# Nanobody variants against a Corynebacterium DNA methyltransferase repair protein

The target was methylated-DNA--protein-cysteine methyltransferase from Corynebacterium.

Target sequence: MTPSFSGHAGAAPAVEELVALIPAGNVTTYGEVATVVGTGARYVGTVMRQSSGLPWWRVVRANGASHDADRARAHWQAEGIAFRGGRADLKRCGLDREDLRHLLAGQA

Starting nanobody, numbered sequentially along the chain: QVQLQESGGGLVQPGGSLRLSCAASGFTVNDYKLSWVRQAPGEGREWVSRIFPGIDIAYYADSVKGRFTIARDNVKNTLYLLMDSLKSDDTAVYYCARSIYDLGSRDSKTYWGQGTQVTVSS

Folding the sequences together gives this model.
């Protein structure tokens, strides 16, 4: 069984590697990360919720919401990530899968 | 209204240098993904470089890597492309572009300038 949204524990290192590359001041969605890694958006959300050392506030739901709005808002403010109504402004600060693939390719 | 106006193109010899400018109005250059894209005669548009909002991390096409530098000036609200070691293959119209992420269409929307001609000729 190979569902793209859950049960992919072996994908955690790839999710973590990609998320660690997201630059300050920018956000992406669970779906875009999932697409690049080849896993499910729900699983990416699980990895973000369980993270202690990753910039989880830079990965949000498709509507811009974070799993922890209060903590995310403080990080967004510090990094200059635009937000409104507790939602990051993906239109301004959003990175799509092409951006994420470029970040991965740029690793030396 | 969002406007992008390129300038600084011209005729240059191989090995020469140019600095292109993209004056922006209607938005702050530090807040958006900005790109340089070029189009040679009879060709499709080729991605040259991109700079991320809020930080000076940038990407380059392999064909220009090490020779071109993208930068922005937040005071002048202007994006630059510094081009060194120019080759005949760099001859093109150069456009600056602002991309926004549009979840509705699942594609980025792009605003383009009118372009500036760069000609590298001996």
């Amino acid at each position: 069984m190979t569902p793209s949204f859950s049960g992919h524990a072996g994908a955690a290192p790839a999710v973590e590697e990609l998320v660690a590359l997201i630059p300050a001041g920018n956000v992406t969605t669970y779906g875009e990360v999932a697409t690049v890694v080849g896993t499910g958006a729900r699983y990416v959300g699980t990895v973000m919720r369980q993270s202690s050392g990753l910039p989880w506030w830079r990965v949000v739901r498709a509507n811009g919401a974070s799993h922890d709005a209060d903590r995310a808002r403080a990080h967004w403010q510090a990094e200059g990530i635009a937000f409104r109504g507790g939602r990051a402004d993906l239109k301004r600060c959003g990175l799509d899968r092409e951006d994420l693939r470029h970040l991965l390719a740029g690793q030396a | 209204q969002v406007q992008l106006q390129e300038s600084g193109g011209g005729l240059v010899q191989p090995g020469g240098s140019l600095r292109l400018s993209c004056a922006a109005s209607g938005f702050t250059v530090n807040d958006y993904k900005l790109s340089w894209v070029r189009q040679a005669p009879g060709e499709g548009r080729e991605w040259v470089s991109r700079i991320f909002p809020g930080i000076d991390i940038a990407y380059y096409a392999d064909s220009v890597k090490g020779r071109f530098t993208i930068a922005r000036d937040n005071v002048k609200n202007t994006l630059y492309l510094l081009m060194d070691s120019l080759k005949s293959d760099d001859t093109a119209v150069y456009y600056c572009a602002r991309s926004i992420y549009d979840l509705g269409s699942r594609d980025s929307k792009t605003y383009w300038g009118q372009g500036t001609q760069v000609t590298v000729s001996s």

All structures and binding effects here were computed rather than measured, and would need confirming by experiment.

## Around the target's 90–99 segment

For predicted binding, the binder edit Y101R was detrimental relative to the starting design, our initial reference. This CDR3 tyrosine had rested against target E32, L90, G94 and D96, and the mutant could not be placed reliably. Despite the acidic neighbours, the site seemed to prefer a ring to a positive charge.

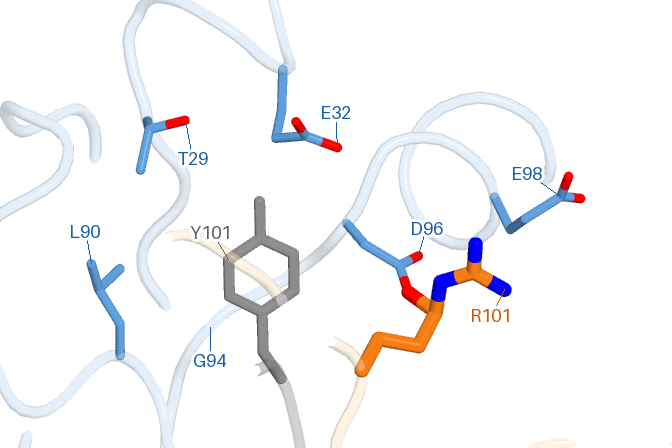
Y101R near target E32, L90, G94 and D96, with the old side chain gray, the new one orange and target residues blue. Dashes in these pictures mark polar contacts in a single prediction; the text counts only contacts that most of the models share.

Pairing K33Y with Y101F gave a looser predicted binder than the reference. In CDR1, K33 had formed salt bridges with target D96 and D99, which tyrosine cannot make, while Y101F removed only a hydroxyl. No convincing complex emerged, and the two effects could not be separated.

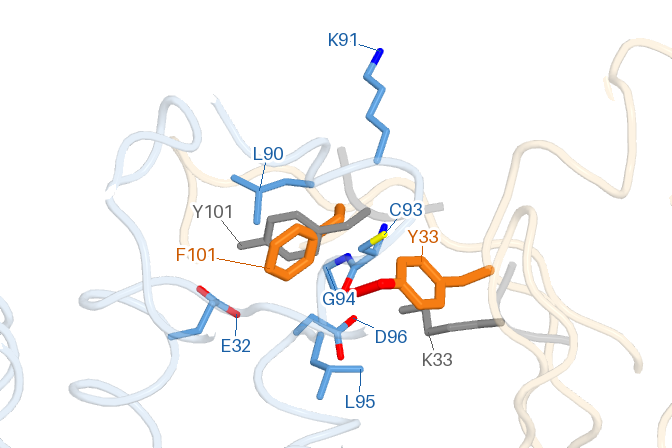
K33Y and Y101F with target E32, L90, G94 and D96.

Y32D was expected to weaken binding. The CDR1 ring had lain against target R92. Aspartate could in principle pair with that arginine, but the mutant's docking was uncertain, suggesting that a broad packing surface mattered more than opposite charge.

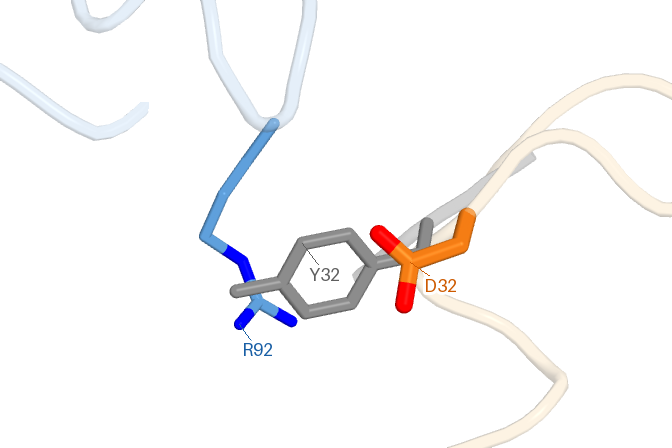
Y32D beside target R92.

With R50H in place, predicted binding fell. R50 in CDR2 had made a salt bridge to target D99. Histidine, shorter and mostly uncharged, probably could not sustain it, although the model was too uncertain to show this.

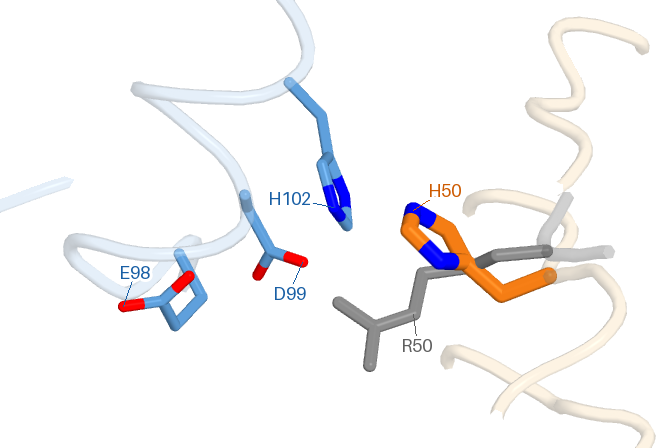
R50H with target E98, D99 and H102.

The computed consequence of K33I with Y59Q was a loss in binding. Together they removed the charge facing target D96 and D99 and the CDR2 ring covering target H102 and L103. Either could have been responsible, and the mutant had no dependable binding geometry.

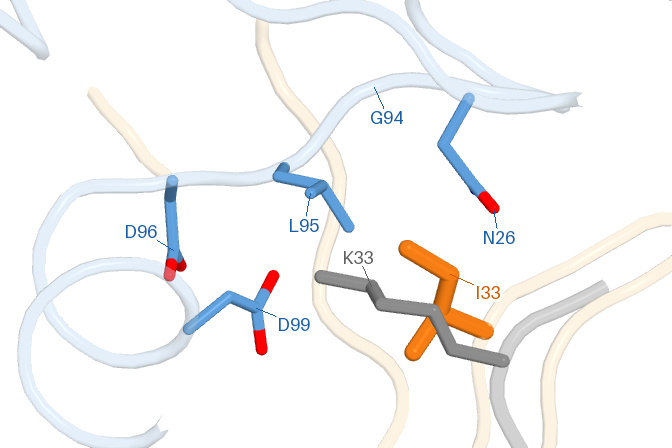
K33I with target G94, L95, D96 and D99.

Combining D31W with R50H was detrimental to modelled binding. Binder D31, in CDR1, gave up the charge that had paired with target R92, and R50 the one paired with target D99. The complex was poorly defined, and since R50H had already hurt alone, this said little about the tryptophan.

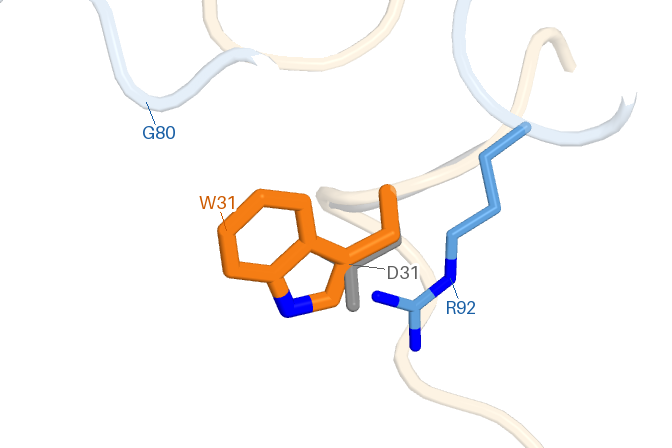
D31W laid onto the earlier design's pose, with target G80 and R92.

The mutant carrying Y32S and I100E was predicted to bind more loosely than the reference. Y32 and CDR3 residue I100 had packed against target R92 and K91, respectively, and their replacements could not be located with confidence. As with Y32D, offering an acid to this basic patch brought no evident compensation.

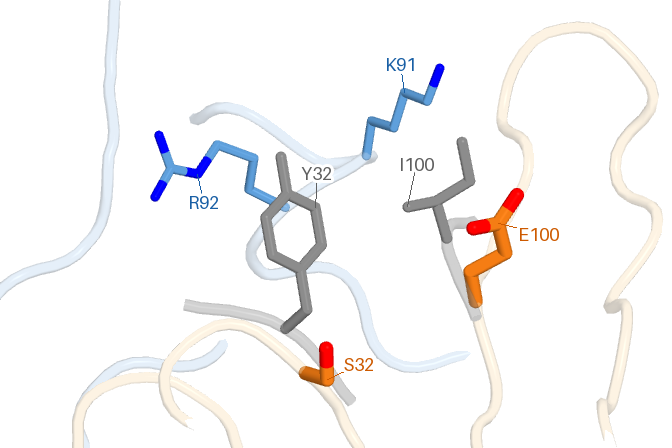
Y32S and I100E with target K91 and R92.

I100P was expected to weaken binding. It removed the isoleucine touching target K91 and left no trustworthy arrangement of the two proteins. Proline restricts the backbone, so it may also have disturbed the binder's neighbouring Y101.

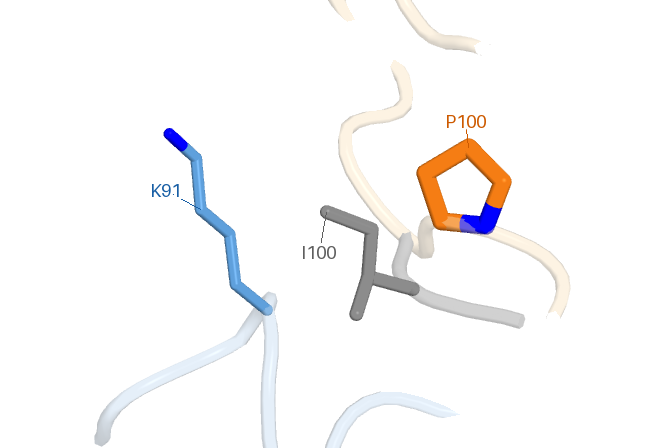
I100P beside target K91.

## CDR2 and the neighbouring CDR1 edge

With Y59I and I100V in place, predicted binding stayed about level, and the reference was unchanged. I59 still touched target H102 but not L103, while V100 made no persistent contact. Binder K33 and R50 gained packing against target D99, and R50 a hydrogen bond to H102, although binder P53 lost its backbone bond to target N26. These shifts may have roughly cancelled.

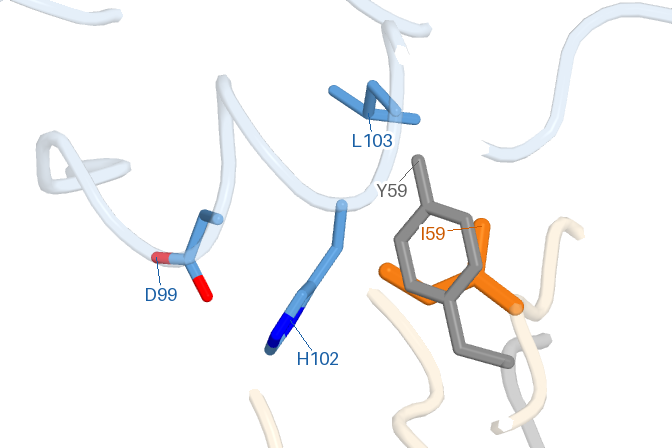
Y59I with target D99, H102 and L103.

For Y59S, the computed result was a loss in binding. Serine offers little to replace a ring lying on target H102 and L103, and the mutant's placement was unresolved. Set beside the isoleucine mutant, this suggested a need for hydrophobic bulk.

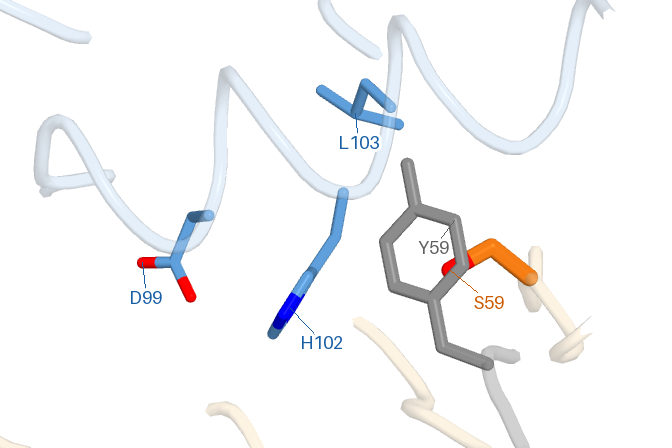
Y59S with target D99, H102 and L103.

For predicted binding, P53R was strongly beneficial, and this mutant became the reference. The CDR2 proline had contacted only target N26. Arginine kept the backbone hydrogen bond to N26, added bonds to the backbones of target G25 and G80, and packed against R92 and C93. Its reach and hydrogen-bond donors apparently outweighed both the like charge of target R92 and the loss of binder K33's salt bridge to D96.

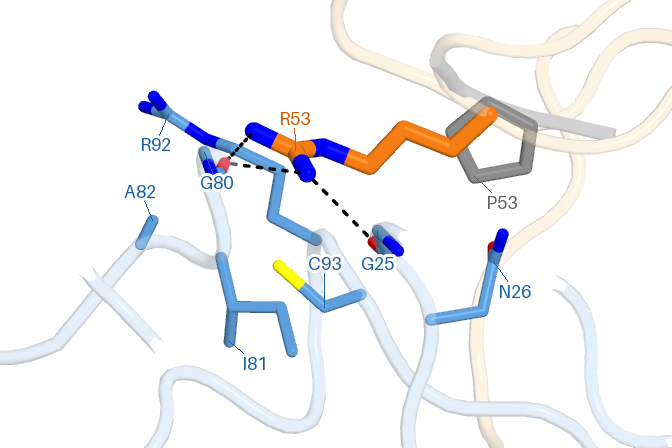
P53R with target G25, N26, G80, R92 and C93.

D31Y produced a far looser predicted binder than this new reference. The aspartate now only grazed target R92, as did the tyrosine, while binder L103 gained packing against target T29 and E32. These contacts did not explain the drop.

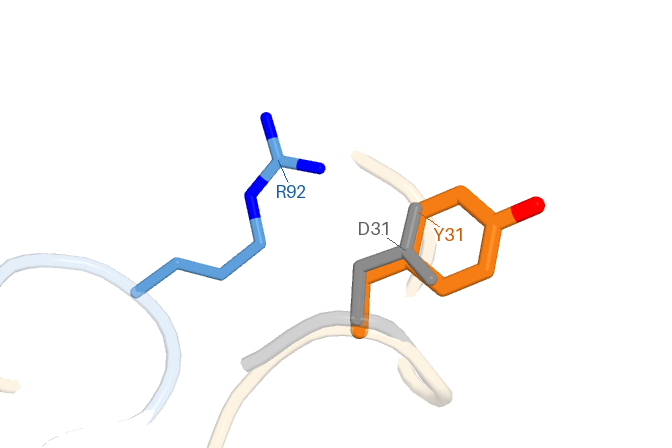
D31Y beside target R92.

Y59G was expected to weaken binding severely. In this reference, Y59 hydrogen-bonded to target D99 and lay against D99 and H102, whereas glycine held no lasting contact. Binder K33 and R50 gained the same contacts as in the Y59I, I100V mutant, but these apparently could not make up for an absent side chain and perhaps a more flexible backbone.

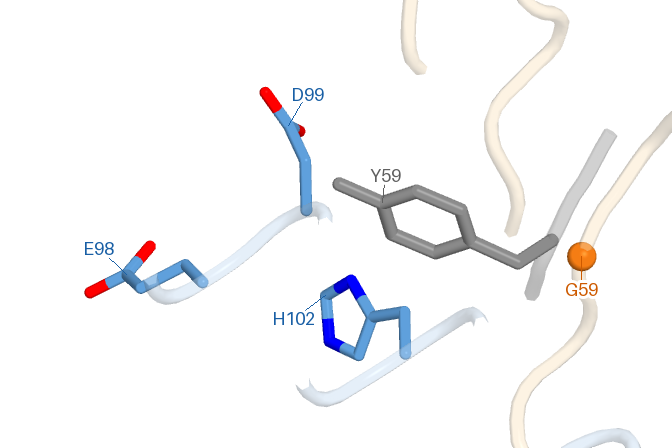
Y59G with target E98, D99 and H102.

## The base of CDR3

With T110D in place, predicted binding rose, and the edit joined P53R in the reference. Threonine had made no consistent target contact, but aspartate formed a salt bridge with target K91. Binder Y101 also gained a hydrogen bond to target E32, and binder D107 a backbone bond to target D96. Binder R98 now lay near K91, a repulsion the new acid may have softened.

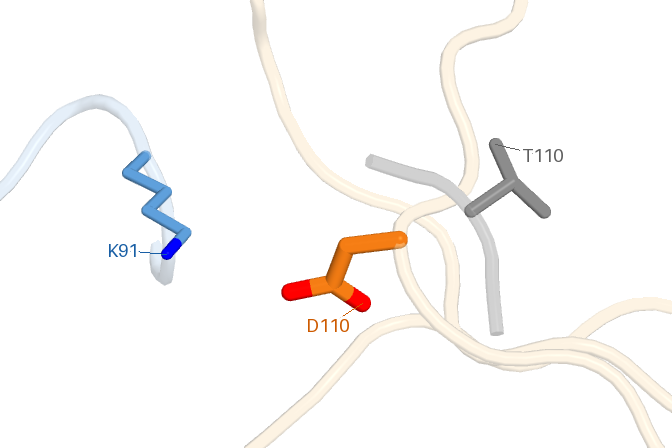
T110D beside target K91.

## CDR2 and the target's 23–26 loop

The modelled consequence of the reversion R53P was a loss in binding. Proline retained target N26 but gave up G25, G80, R92 and C93. Binder D31 recovered its salt bridge to target R92, while binder W47, R106 and D107 lost contacts. The arginine thus still seemed valuable alongside D110.

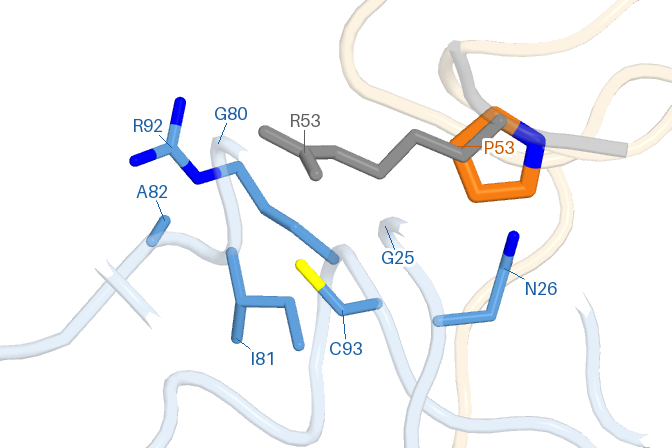
R53P with target G25, N26, G80, R92 and C93.

Together, F52L and I55T were beneficial for predicted binding, and both entered the reference. L52 kept the phenylalanine's contacts with target L95, D99 and L103 but not P23, which T55 touched as isoleucine had. Binder K33 regained its bridge to target D96 and binder I57 reached target L103, although binder W47 and D107 lost contacts. Smaller side chains may have let CDR2 settle better, but neither edit was tested alone.

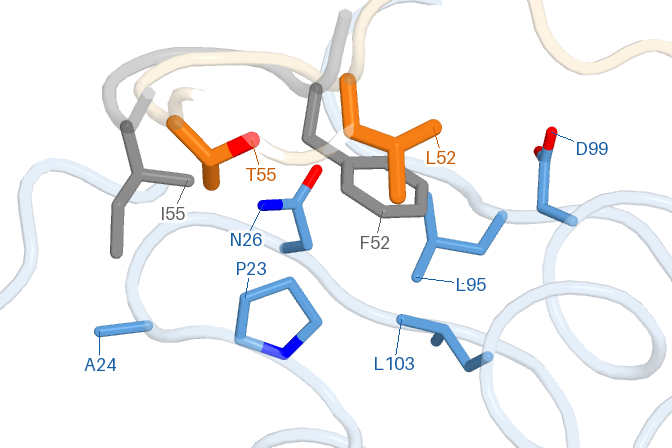
F52L and I55T with target P23, L95, D99 and L103.

R53W gave a far looser predicted binder than the reference. Tryptophan hydrogen-bonded to target N26 and the G25 backbone and packed against G25 and C93, but lost the G80 bond and R92 packing. The binder's K33, L52 and T55 also lost their respective interactions with target D96, L103 and P23. The rigid ring probably could not span the site as arginine had, and may have shifted its neighbours.

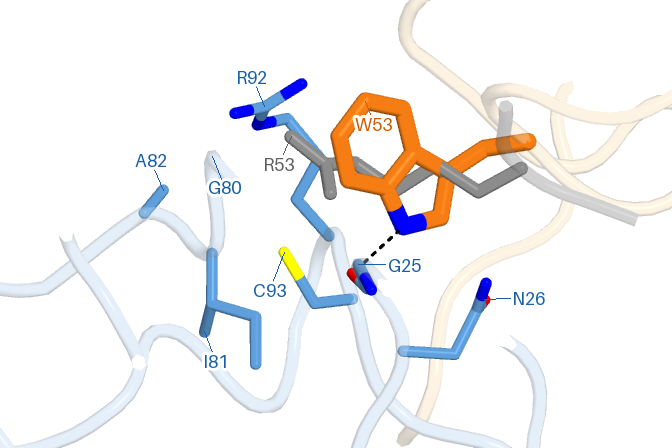
R53W with target G25, N26, G80, R92 and C93.

## The interface as a whole

The best design carried F52L, P53R, I55T and T110D. It was predicted to bind far better than the start, with a confidently modelled interface.

Its sequence: QVQLQESGGGLVQPGGSLRLSCAASGFTVNDYKLSWVRQAPGEGREWVSRILRGTDIAYYADSVKGRFTIARDNVKNTLYLLMDSLKSDDTAVYYCARSIYDLGSRDSKDYWGQGTQVTVSS

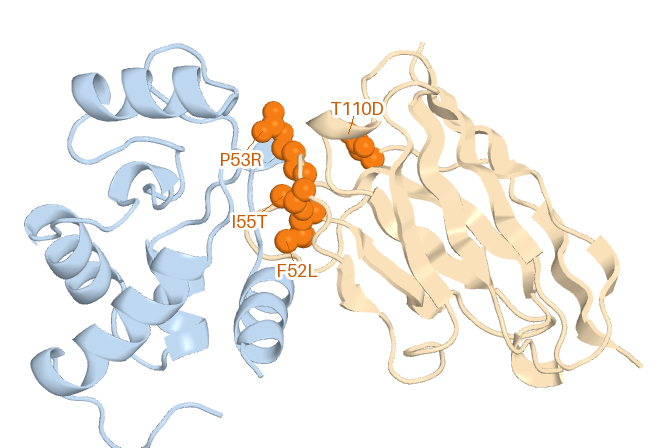
The final complex, with the target pale blue, the binder pale orange and side chains that differ from the start as orange spheres.

The predictions favored a long hydrogen-bond donor at binder position 53, where arginine reached the backbones of target G25 and G80. They also favored complementary charges, with binder K33 and R50 facing target D96 and D99, and binder D110 facing target K91.

For packing, they favored tyrosine at binder position 32 against target R92, and at 101 between target E32 and the 90–96 stretch. Binder position 59 appeared to need bulk against target H102, and 100 an aliphatic side chain near target K91, with I59 and V100 tolerated as a pair. Binder L52 and T55, favored together, joined I57 in covering target P23, L95 and L103.

In the binder, the predictions argued against proline or tryptophan at 53, serine or glycine at 59, histidine at 50, proline at 100, and trading the rings at 32 or 101 for charges, even seemingly complementary ones. They also favored keeping aspartate over tyrosine at 31, however slight its contact with the target looked.